The site to be covered on this polyketide cyclase/dehydrase from Sordariomycetes poses a problem of mixed chemistry. Its loops and helical residues offer greasy side chains, while its strands carry polar groups that are costly to bury without a hydrogen-bond partner. The binder is a nanobody, with binding loops CDR1, CDR2 and CDR3.

Target: MPEIHESITIAAPPSQVWSVLMDLESWPKWNTFVSSIEVQPPHNELAVGSKQTITINKSQSYTNVVSVLQPEKELRWNGSILTPIIFDTKHWCLLEAVDDGRSTTFTQGERFSGILAPVAAAMGKLDELREGYVRMNEDLKRAVEAGKEQSLL

Starting nanobody: EVQLQASGGGLVQAGGSLRLSCAASGRTFSIILTAWFRQAPGKEREFVTAIVASTGSTSYTDSVKGRFTISRDNAKNTVYLEMNSLKPEDTAVYYCATLTDLRAYLGGSDKAFAYWGQGTQVTVSS

Backbone model:
């Protein structure tokens, strides 16, 4: 099974990282990979079972469904595709407190399965996503750490 | 454009067999995957099986695994569904459909399966 696993250490507690991550309206301001994320009605915020439309690279849109939401620790979502038995994706964001809670290891992972996964890989989709998650992790680190600097005043 | 014609349905007793055909014409080179769906009265359409054109890889919903076999004849641009050990629960209209746009499918678009055949009725009596 193809899998993505990308981590970064952010010099801020999980609460501050989570706060930036949950501020979906601000994602276009800091996130160079995900240009928008919009929660579909009837929900208006992330919750287990909520559906979101995510646009990457300003051109590719995906719908996903939140499966786990544990504040300051874990966000998981699944692809919302017509026939998951043919192709399925599972995505997770994990926050682990390190350095006595002063820093966070932030991990993005994704697993692909189904008979279309090799076709998607051959078209370069897995590499595109991996590179995007690396960029997004760096962007998140920058946004969180810049906000922390501001609050010290 | 792709046109699909599904055929081979009929009435059969439980334990019997049927072979469905899905003949494709038009821009058949663009077909990435062919799938069979079925819809029983009063139920939502459900996925049954699919075959990837380039790799020949197949997938089956659990309720038909071991009883149904999907295959492709590239020379005829036709996909077959061999249905064995049929049960009354298999009674449905069977539709074939093709996927020609991977990005639309990965994005969850309702246009991912853009081309659909007319249904063929399968009735399994007890």
């Amino acid at each position: 099974m193809p899998e993505i696993h990308e981590s970064i250490t952010i010099a801020a507690p999980p609460s501050q990282v989570w706060s930036v991550l949950m501020d979906l309206e601000s994602w276009p301001k800091w996130n160079t990979f995900v240009s928008s994320i919009e929660v579909q009605p009837p929900h208006n915020e992330l919750a287990v079972g909520s559906k979101q439309t995510i646009t990457i690279n300003k051109s590719q849109s995906y719908t996903n469904v939140v499966s786990v939401l544990q504040p300051e620790k874990e966000l998981r979502w699944n692809g919302s595709i017509l026939t998951p038995i043919i192709f399925d994706t599972k995505h997770w964001c994990l926050l682990e407190a390190v350095d006595d809670g002063r820093s966070t290891t932030f991990t993005q992972g994704e697993r692909f399965s189904g008979i279309l996964a090799p076709v998607a890989a051959a078209m370069g989709k897995l590499d595109e996503l991996r590179e995007g998650y690396v960029r997004m992790n760096e962007d998140l680190k920058r946004a969180v750490e810049a906000g922390k600097e501001q609050s010290l005043l | 454009e792709v046109q699909l014609q599904a055929s081979g349905g009929g009435l059969v007793q439980a334990g019997g067999s049927l072979r469905l055909s899905c003949a494709a014409s038009g821009r058949t080179f663009s077909i990435i995957l062919t799938a069979w769906f079925r819809q029983a009265p009063g139920k939502e359409r459900e996925f049954v099986t699919a075959i990837v054109a380039s790799t020949g890889s197949t997938s089956y919903t659990d309720s038909v695994k071991g009883r149904f076999t999907i295959s492709r004849d590239n020379a005829k641009n036709t996909v077959y569904l061999e249905m064995n050990s049929l049960k009354p629960e298999d009674t449905a209209v069977y539709y074939c459909a093709t996927l020609t746009d991977l990005r639309a499918y990965l994005g969850g678009s309702d246009k991912a399966f853009a081309y659909w055949g007319q249904g063929t009725q399968v009735t399994v009596s007890s």

All structures and outcomes here are computed, not measured, and real binding may differ. Residues are numbered sequentially along each chain, not by an antibody scheme. Every mutation is made in the template, the best nanobody so far, and is carried forward only if the mutant improves on it.

The first mutant has tyrosine in place of Leu102 and tryptophan in place of Tyr105, both in CDR3. Leu102 rests on target Val119, Ala120 and Met123, while Tyr105 lies against target Ile81, Ile86, Phe87 and Leu116 and hydrogen-bonds to Thr83. The mutant is predicted to be on par with the template. Tyr102 keeps only target Met123, and Trp105 loses the hydrogen bonds but reaches target Val119 and Ala120, so gains may offset losses.

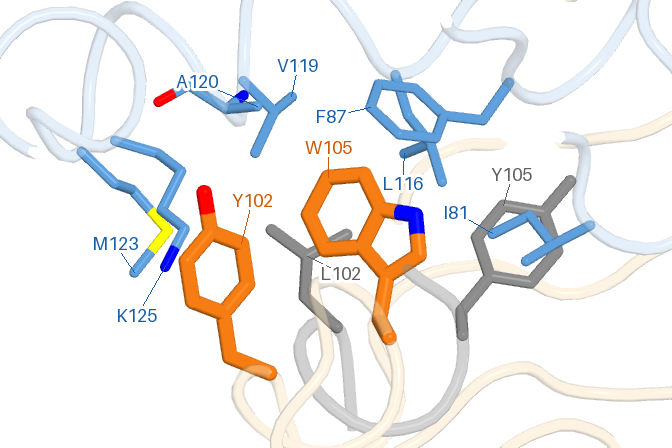
Tyrosine at 102 and tryptophan at 105 near target Phe87 and Met123, with old side chains gray, new ones orange and target residues blue. In every panel, a dashed line is a polar contact in that particular model; the discussion ignores those that don't recur across predictions.

Next come glutamate in place of Leu33 in CDR1 and phenylalanine in place of Thr58 in CDR2. Leu33 nestles against target Ile86, Ile115 and Leu116, and Thr58 grazes target Ile115. Following these mutations, predicted binding is reduced. Glu33 holds only target Ile86, and Phe58 adds no contact. A carboxylate probably suits this oily patch poorly.

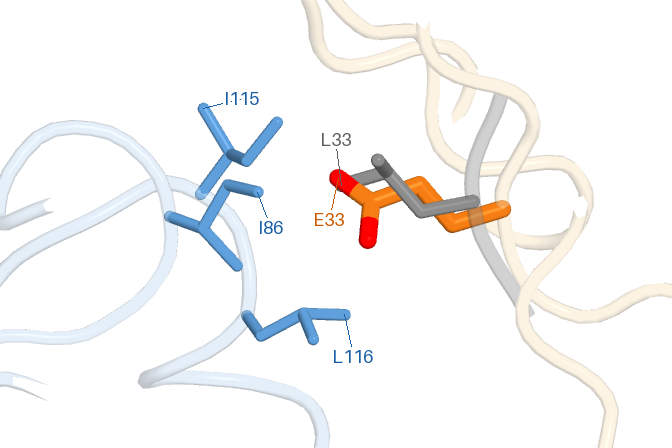
Glutamate in place of Leu33, with target Ile86, Ile115 and Leu116.

Tryptophan in place of Leu33, on that same patch, is paired with tyrosine in place of Phe113, a CDR3 residue that brushes target Leu82 and Ile86. The expected consequence is greatly weakened binding. The mutant cannot be placed reliably on the target, so crowding by the bulky indole is only a guess.

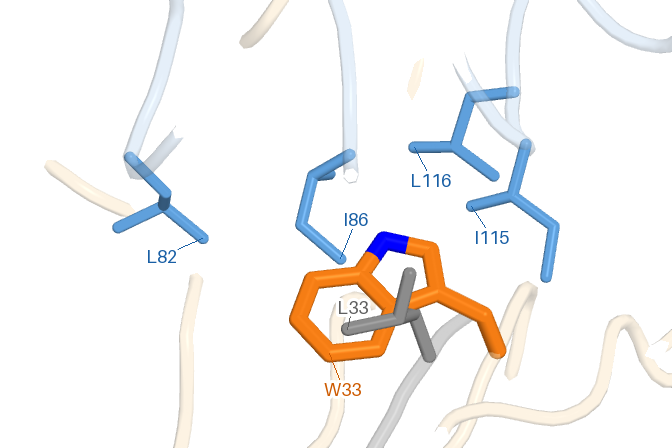
Tryptophan in place of Leu33, with target Leu82, Ile86, Ile115 and Leu116.

Phenylalanine in place of Leu102 and isoleucine in place of Tyr105 alter the residues facing target Met123 and Phe87, respectively. Engineered into the template, they preserve modelled binding. Phe102 covers target Leu116, Ala120 and Met123, while Ile105 retains only target Ile81. In this pose, the tyrosine's hydrogen bonds seem dispensable.

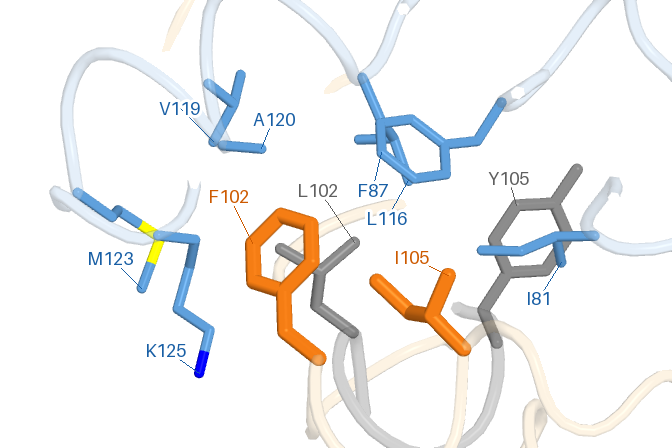
Phenylalanine at 102 and isoleucine at 105, with target Ile81, Leu116 and Met123.

Isoleucine in place of Tyr105 returns, now with serine in place of Arg103, which leans on target Gln60. This mutant is predicted to bind about as well as the template. Ser103 hardly reaches that glutamine, and Ile105 meets target Ile81 and Phe87. Neither original side chain appears essential at this stage.

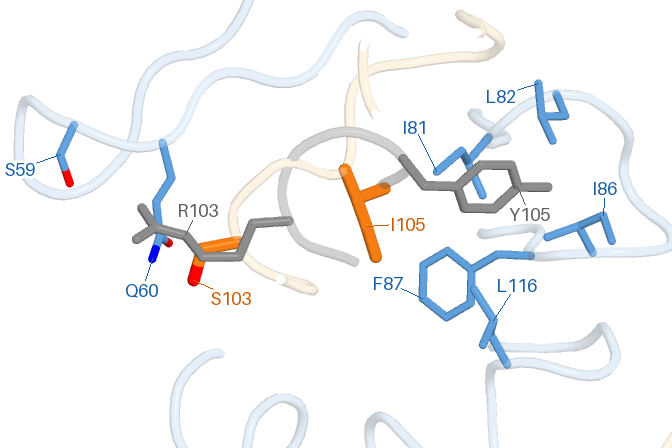
Serine at 103 and isoleucine at 105, with target Gln60, Ile81 and Phe87.

Another mutant combines glutamate in place of Leu33, glycine in place of Ser54 and lysine in place of Phe113. Leu33 sits on the patch around target Ile115, Ser54 in CDR2 skims target Val119, and Phe113 skims target Leu82 and Ile86. Following these mutations, computed binding falls sharply. No dependable pose emerges, but two new charges beside nonpolar surface are a plausible cause.

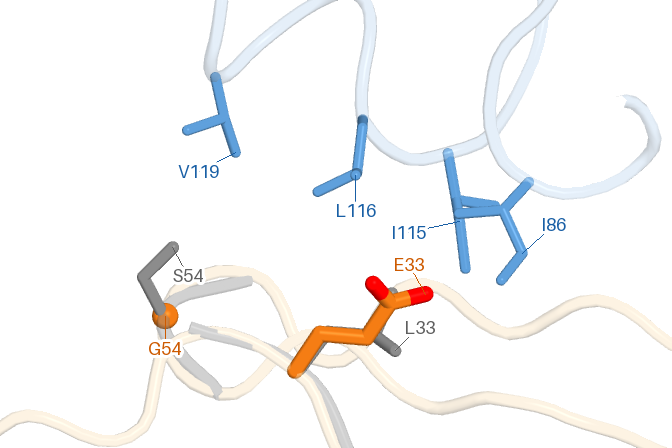
Glutamate at 33 and glycine at 54, laid onto the template's pose near target Ile115 and Val119.

Lysine in place of Arg103 comes with tyrosine in place of Leu106. The arginine contacts target Gln60, and the leucine target Phe87 and Lys125. The predicted consequence is strengthened binding, and this mutant becomes the template. The nanobody shifts: Lys103 keeps target Gln60 and pairs its backbone with target Ser61, while Tyr105 pairs with target Ser61 and Thr63. Tyr106 only grazes target Ser80. The benefit may therefore come from CDR3 settling along the strand, whose backbone offers hydrogen-bond partners, though neither mutation can be credited alone.

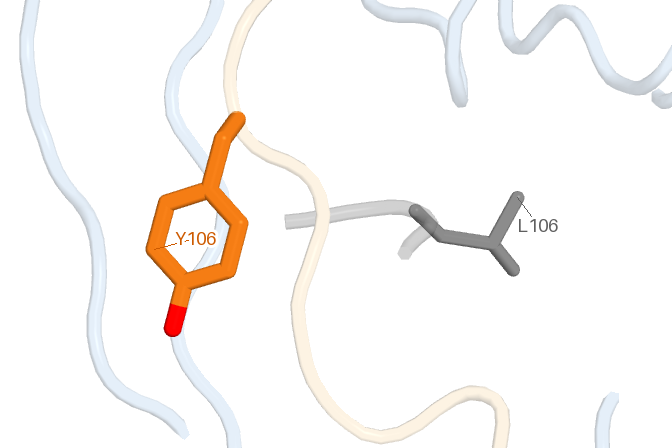
Tyrosine in place of Leu106, with the earlier binder laid onto the mutant's pose.

Valine in place of Tyr105 is then combined with valine in place of Ser109. Besides pairing with the strand, Tyr105 now presses on target Tyr62, Ile81 and Phe87, while Ser109 lightly touches target Leu82. Engineered into the template, the mutations loosen predicted binding. The pose moves, and Val105 contacts target Ile81 and Leu82 without the backbone bonds, while Val109 gains nothing. Losing the strand pairing is a likely cost.

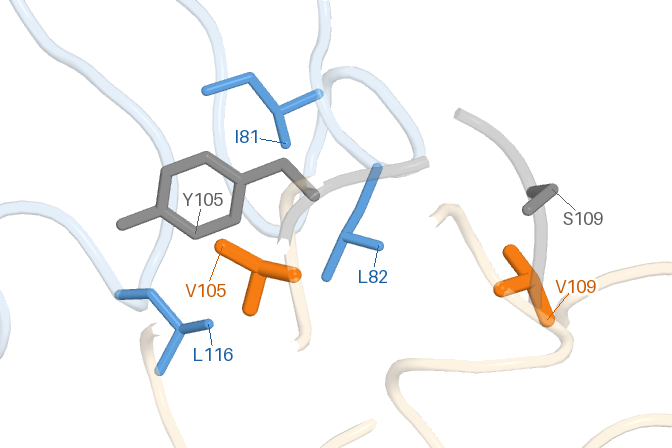
Valines at 105 and 109 near target Ile81 and Leu82, with the template laid onto the mutant's pose.

The next mutant has alanine in place of Leu102, isoleucine in place of Gly107 and tyrosine in place of Phe113. Leu102 contacts target Ala120 and Met123, Gly107 just reaches target Thr63 and Ser80, and Phe113 rests on target Leu82. It is expected to be a poorer binder than the template. In a shifted pose, Ile107 finds target Met123, but Ala102 and Tyr113 make no lasting contact. The lost packing probably outweighs the gain.

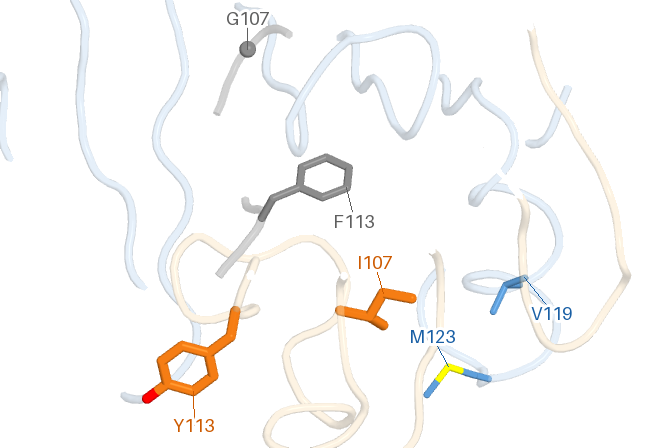
Isoleucine at 107 and tyrosine at 113, with target Val119 and Met123 and the template laid onto the mutant's pose.

Alanine in place of Leu33, lysine in place of Ser54 and serine in place of Gly107 arrive together. Leu33 now lies on target Leu116, Ser54 skims target Val119, and Gly107 sits loosely by target Thr63 and Ser80. Following these mutations, predicted binding is greatly enhanced, and all three enter the template. Ser107 pairs its backbone with target Thr63 and also hydrogen-bonds to the backbones of target Thr63 and Ser80. Ala33 and Lys54 make little or no contact. Serine, small enough to bring a hydroxyl close to both strands, is the likeliest contributor, although it is not tested alone.

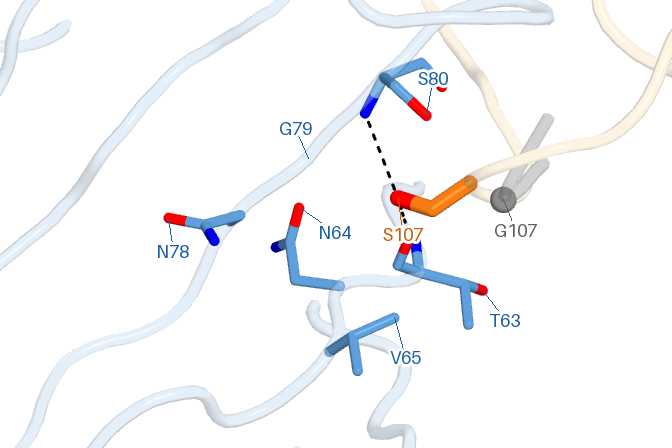
Serine in place of Gly107, with target Thr63, Gly79 and Ser80.

Aspartate in place of Leu102 accompanies leucine in place of Tyr105. Leu102 touches target Ala120 and Met123, and its backbone bonds to target Tyr62. Tyr105, still paired with the strand, now fits among target Tyr62 to Asn64 and Gly79 to Ile81, and hydrogen-bonds to Asn64. The computed consequence is much weaker binding, with no trustworthy pose. Either a charge against the helix or the loss of a well-fitted ring could be responsible.

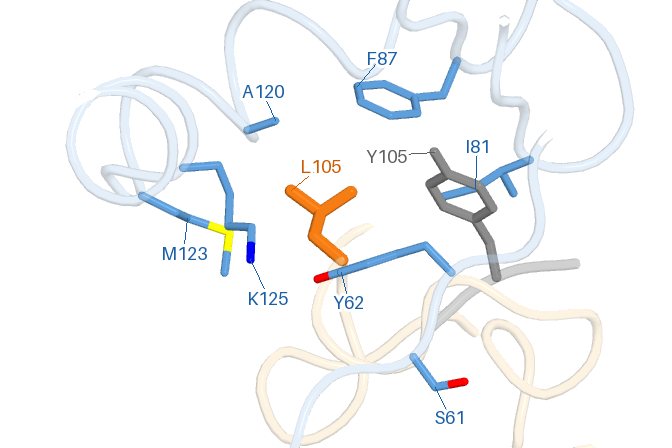
Leucine in place of Tyr105, laid onto the template's pose near target Tyr62 and Ile81.

Phenylalanine in place of Tyr105 removes the hydroxyl from the residue bonded to target Asn64, and serine in place of Phe113 removes a ring from target Leu82. Built into the template, they loosen modelled binding severely. The pose shifts, leaving both new residues with glancing contacts and position 105 without its hydrogen bonds. The hydroxyl, the ring at 113 or both may help hold CDR3 in position.

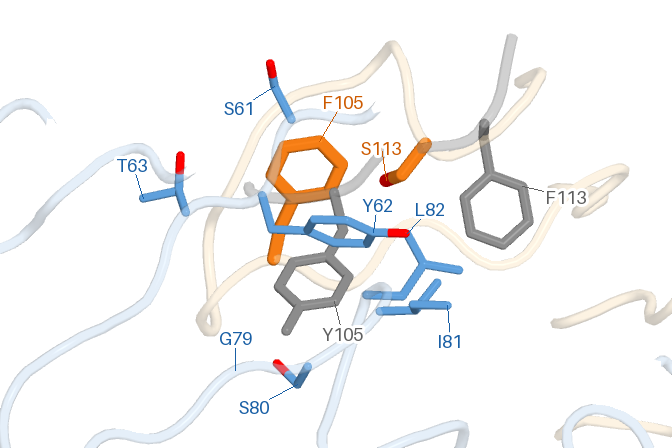
Phenylalanine at 105 and serine at 113, with target Thr63, Ile81 and Leu82.

Aspartate in place of Leu102 is also tried with tryptophan in place of Phe113, changing the partners of target Ala120 and Met123 and of target Leu82. The prediction is a far poorer binder than the template, with no reliable placement. Both mutants containing Asp102 fare badly, which suggests that this nonpolar surface disfavors charge, though each carries a second mutation.

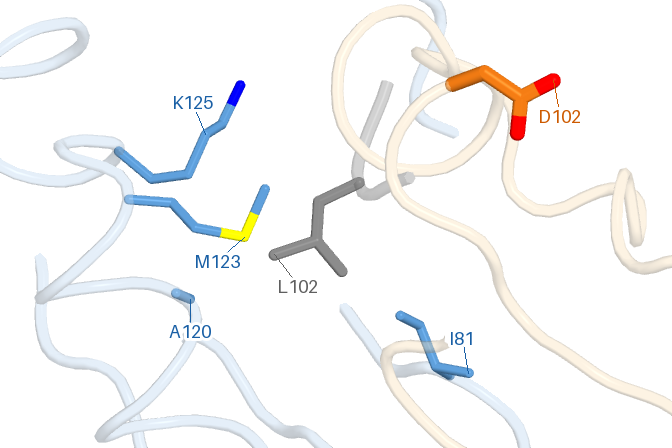
Aspartate in place of Leu102, laid onto the template's pose near target Ala120 and Met123.

Glutamate in place of Tyr106 is joined by tyrosine in place of Phe113. In this template Tyr106 lies against target Lys51 and Thr63, and Phe113 against target Leu82. Following the mutations, expected binding is greatly reduced. Neither new residue keeps a stable contact, so no salt bridge to target Lys51 appears. An aromatic face may suit that spot better than a charge, and an added hydroxyl may be unwelcome beside target Leu82.

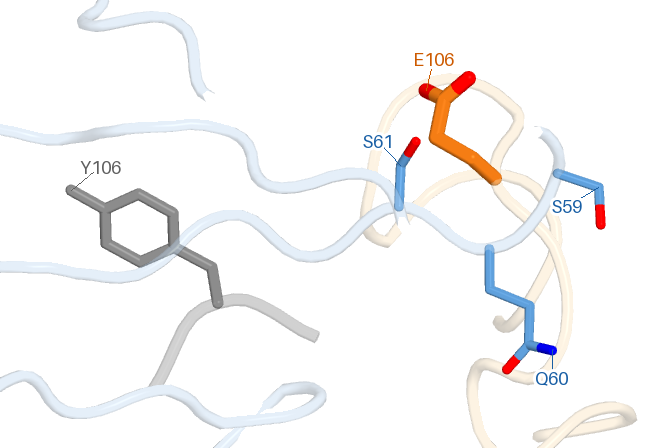
Glutamate in place of Tyr106, with target Ser59, Gln60 and Ser61 and the template laid onto the mutant's pose.

Leucine in place of Tyr106, the neighbor of target Lys51 and Thr63, comes with valine in place of Gly108, whose backbone bonds to target Ser80. The predicted consequence is severely weakened binding. Without a credible pose the cause is uncertain, but glycine allows tight approaches and backbone angles that a branched residue may not.

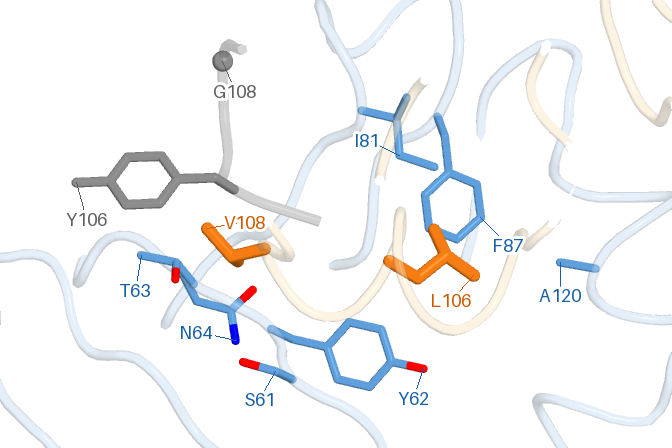
Leucine at 106 and valine at 108, laid onto the template's pose near target Thr63 and Ile81.

A further mutant carries arginine in place of Ser57, valine in place of Tyr105 and serine in place of Gly108. Ser57 in CDR2 touches target Ile115, while the other two bond to the target's strands. Engineered into the template, these mutations greatly loosen computed binding. No pose is secure enough to interpret, although disturbed strand contacts would fit the earlier results.

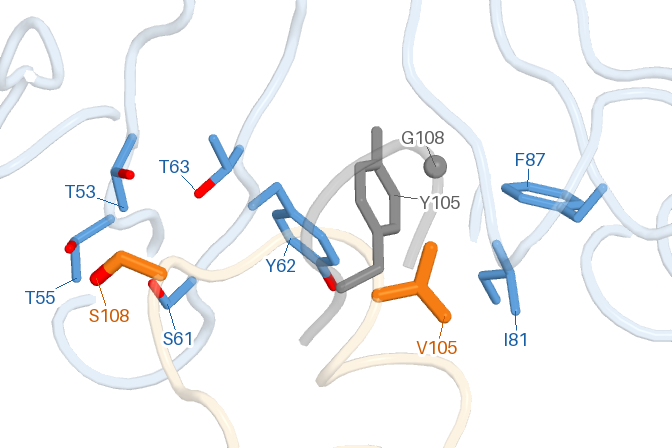
Valine at 105 and serine at 108, laid onto the template's pose near target Ser61, Tyr62 and Thr63.

Leucine in place of Tyr105 and leucine in place of Gly108 again alter the residues bonded to target Ser61, Thr63, Asn64 and Ser80. This mutant is predicted to bind far more poorly than the template, and its position is unresolved. Greasy bulk is apparently no substitute for the shape and polarity of this stretch of loop.

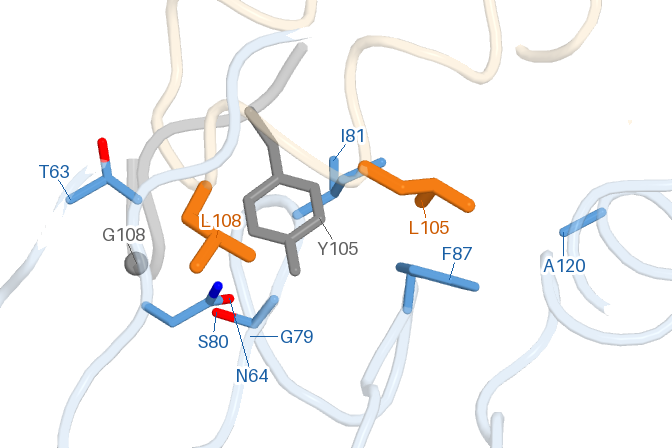
Leucines at 105 and 108, laid onto the template's pose near target Asn64, Gly79 and Ser80.

Leucine in place of Ala33 restores the starting residue, alongside methionine in place of Leu102. Ala33 scarcely reaches target Leu116, and Leu102 rests on target Ala120 and Met123. Following these mutations, predicted binding is enhanced, and both are kept. Leu33 covers target Ile86, Ile115 and Leu116. Met102 retains the backbone bond to target Tyr62 and contacts target Ile81, Phe87, Leu116 and Ala120. Both probably fill nonpolar space more completely, leucine through its size and methionine through its flexible reach, but their shares cannot be separated.

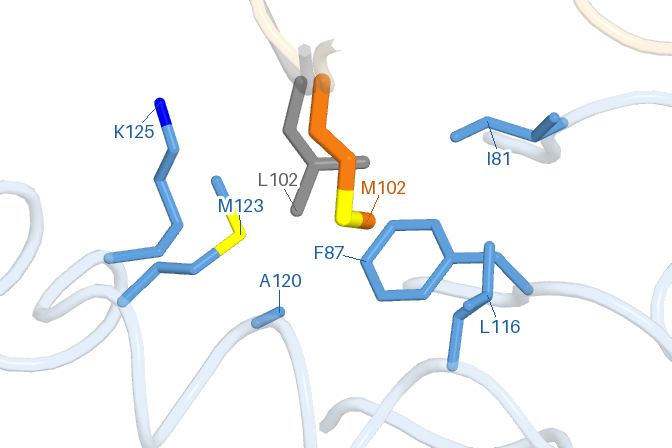
Methionine in place of Leu102, with target Ile81, Phe87, Leu116 and Ala120.

This last mutant is the best design overall: EVQLQASGGGLVQAGGSLRLSCAASGRTFSIILTAWFRQAPGKEREFVTAIVAKTGSTSYTDSVKGRFTISRDNAKNTVYLEMNSLKPEDTAVYYCATLTDMKAYYSGSDKAFAYWGQGTQVTVSS

It differs from the start by Lys54, Met102, Lys103, Tyr106 and Ser107, and is predicted to bind far better, through a confidently modelled interface.

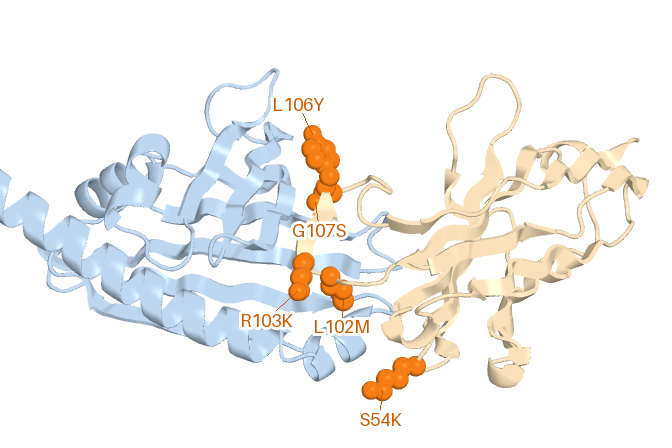
The final complex, with the target pale blue, the binder pale orange and side chains that differ from the start as orange spheres.

For this target, the predictions favor a CDR3 that lies along the strands and bonds backbone to backbone: Lys103 with target Ser61, Tyr105 with target Ser61 and Thr63, Ser107 with target Thr63, and Ser109 with Leu82 in the adjoining target loop. That arrangement does best with tyrosine at 105, an aromatic ring at 106, a small hydrogen-bonding side chain at 107 and glycine at 108. Position 105 tolerates substitution in the starting pose, but once it pairs with the strand, every mutant that changes it loses ground.

Around this polar core, the predictions favor nonpolar side chains: leucine at 33 for target Ile86, Ile115 and Leu116, a flexible hydrophobe such as methionine at 102, and phenylalanine at 113, which joins framework Phe37 and Phe47 around target Leu82. Because the mutations come in groups, each preference is an inference. With that caution, the predictions argue against glutamate or tryptophan at 33, aspartate or alanine at 102, glutamate or leucine at 106, any side chain at 108, and replacing Phe113 or the strand-paired Tyr105.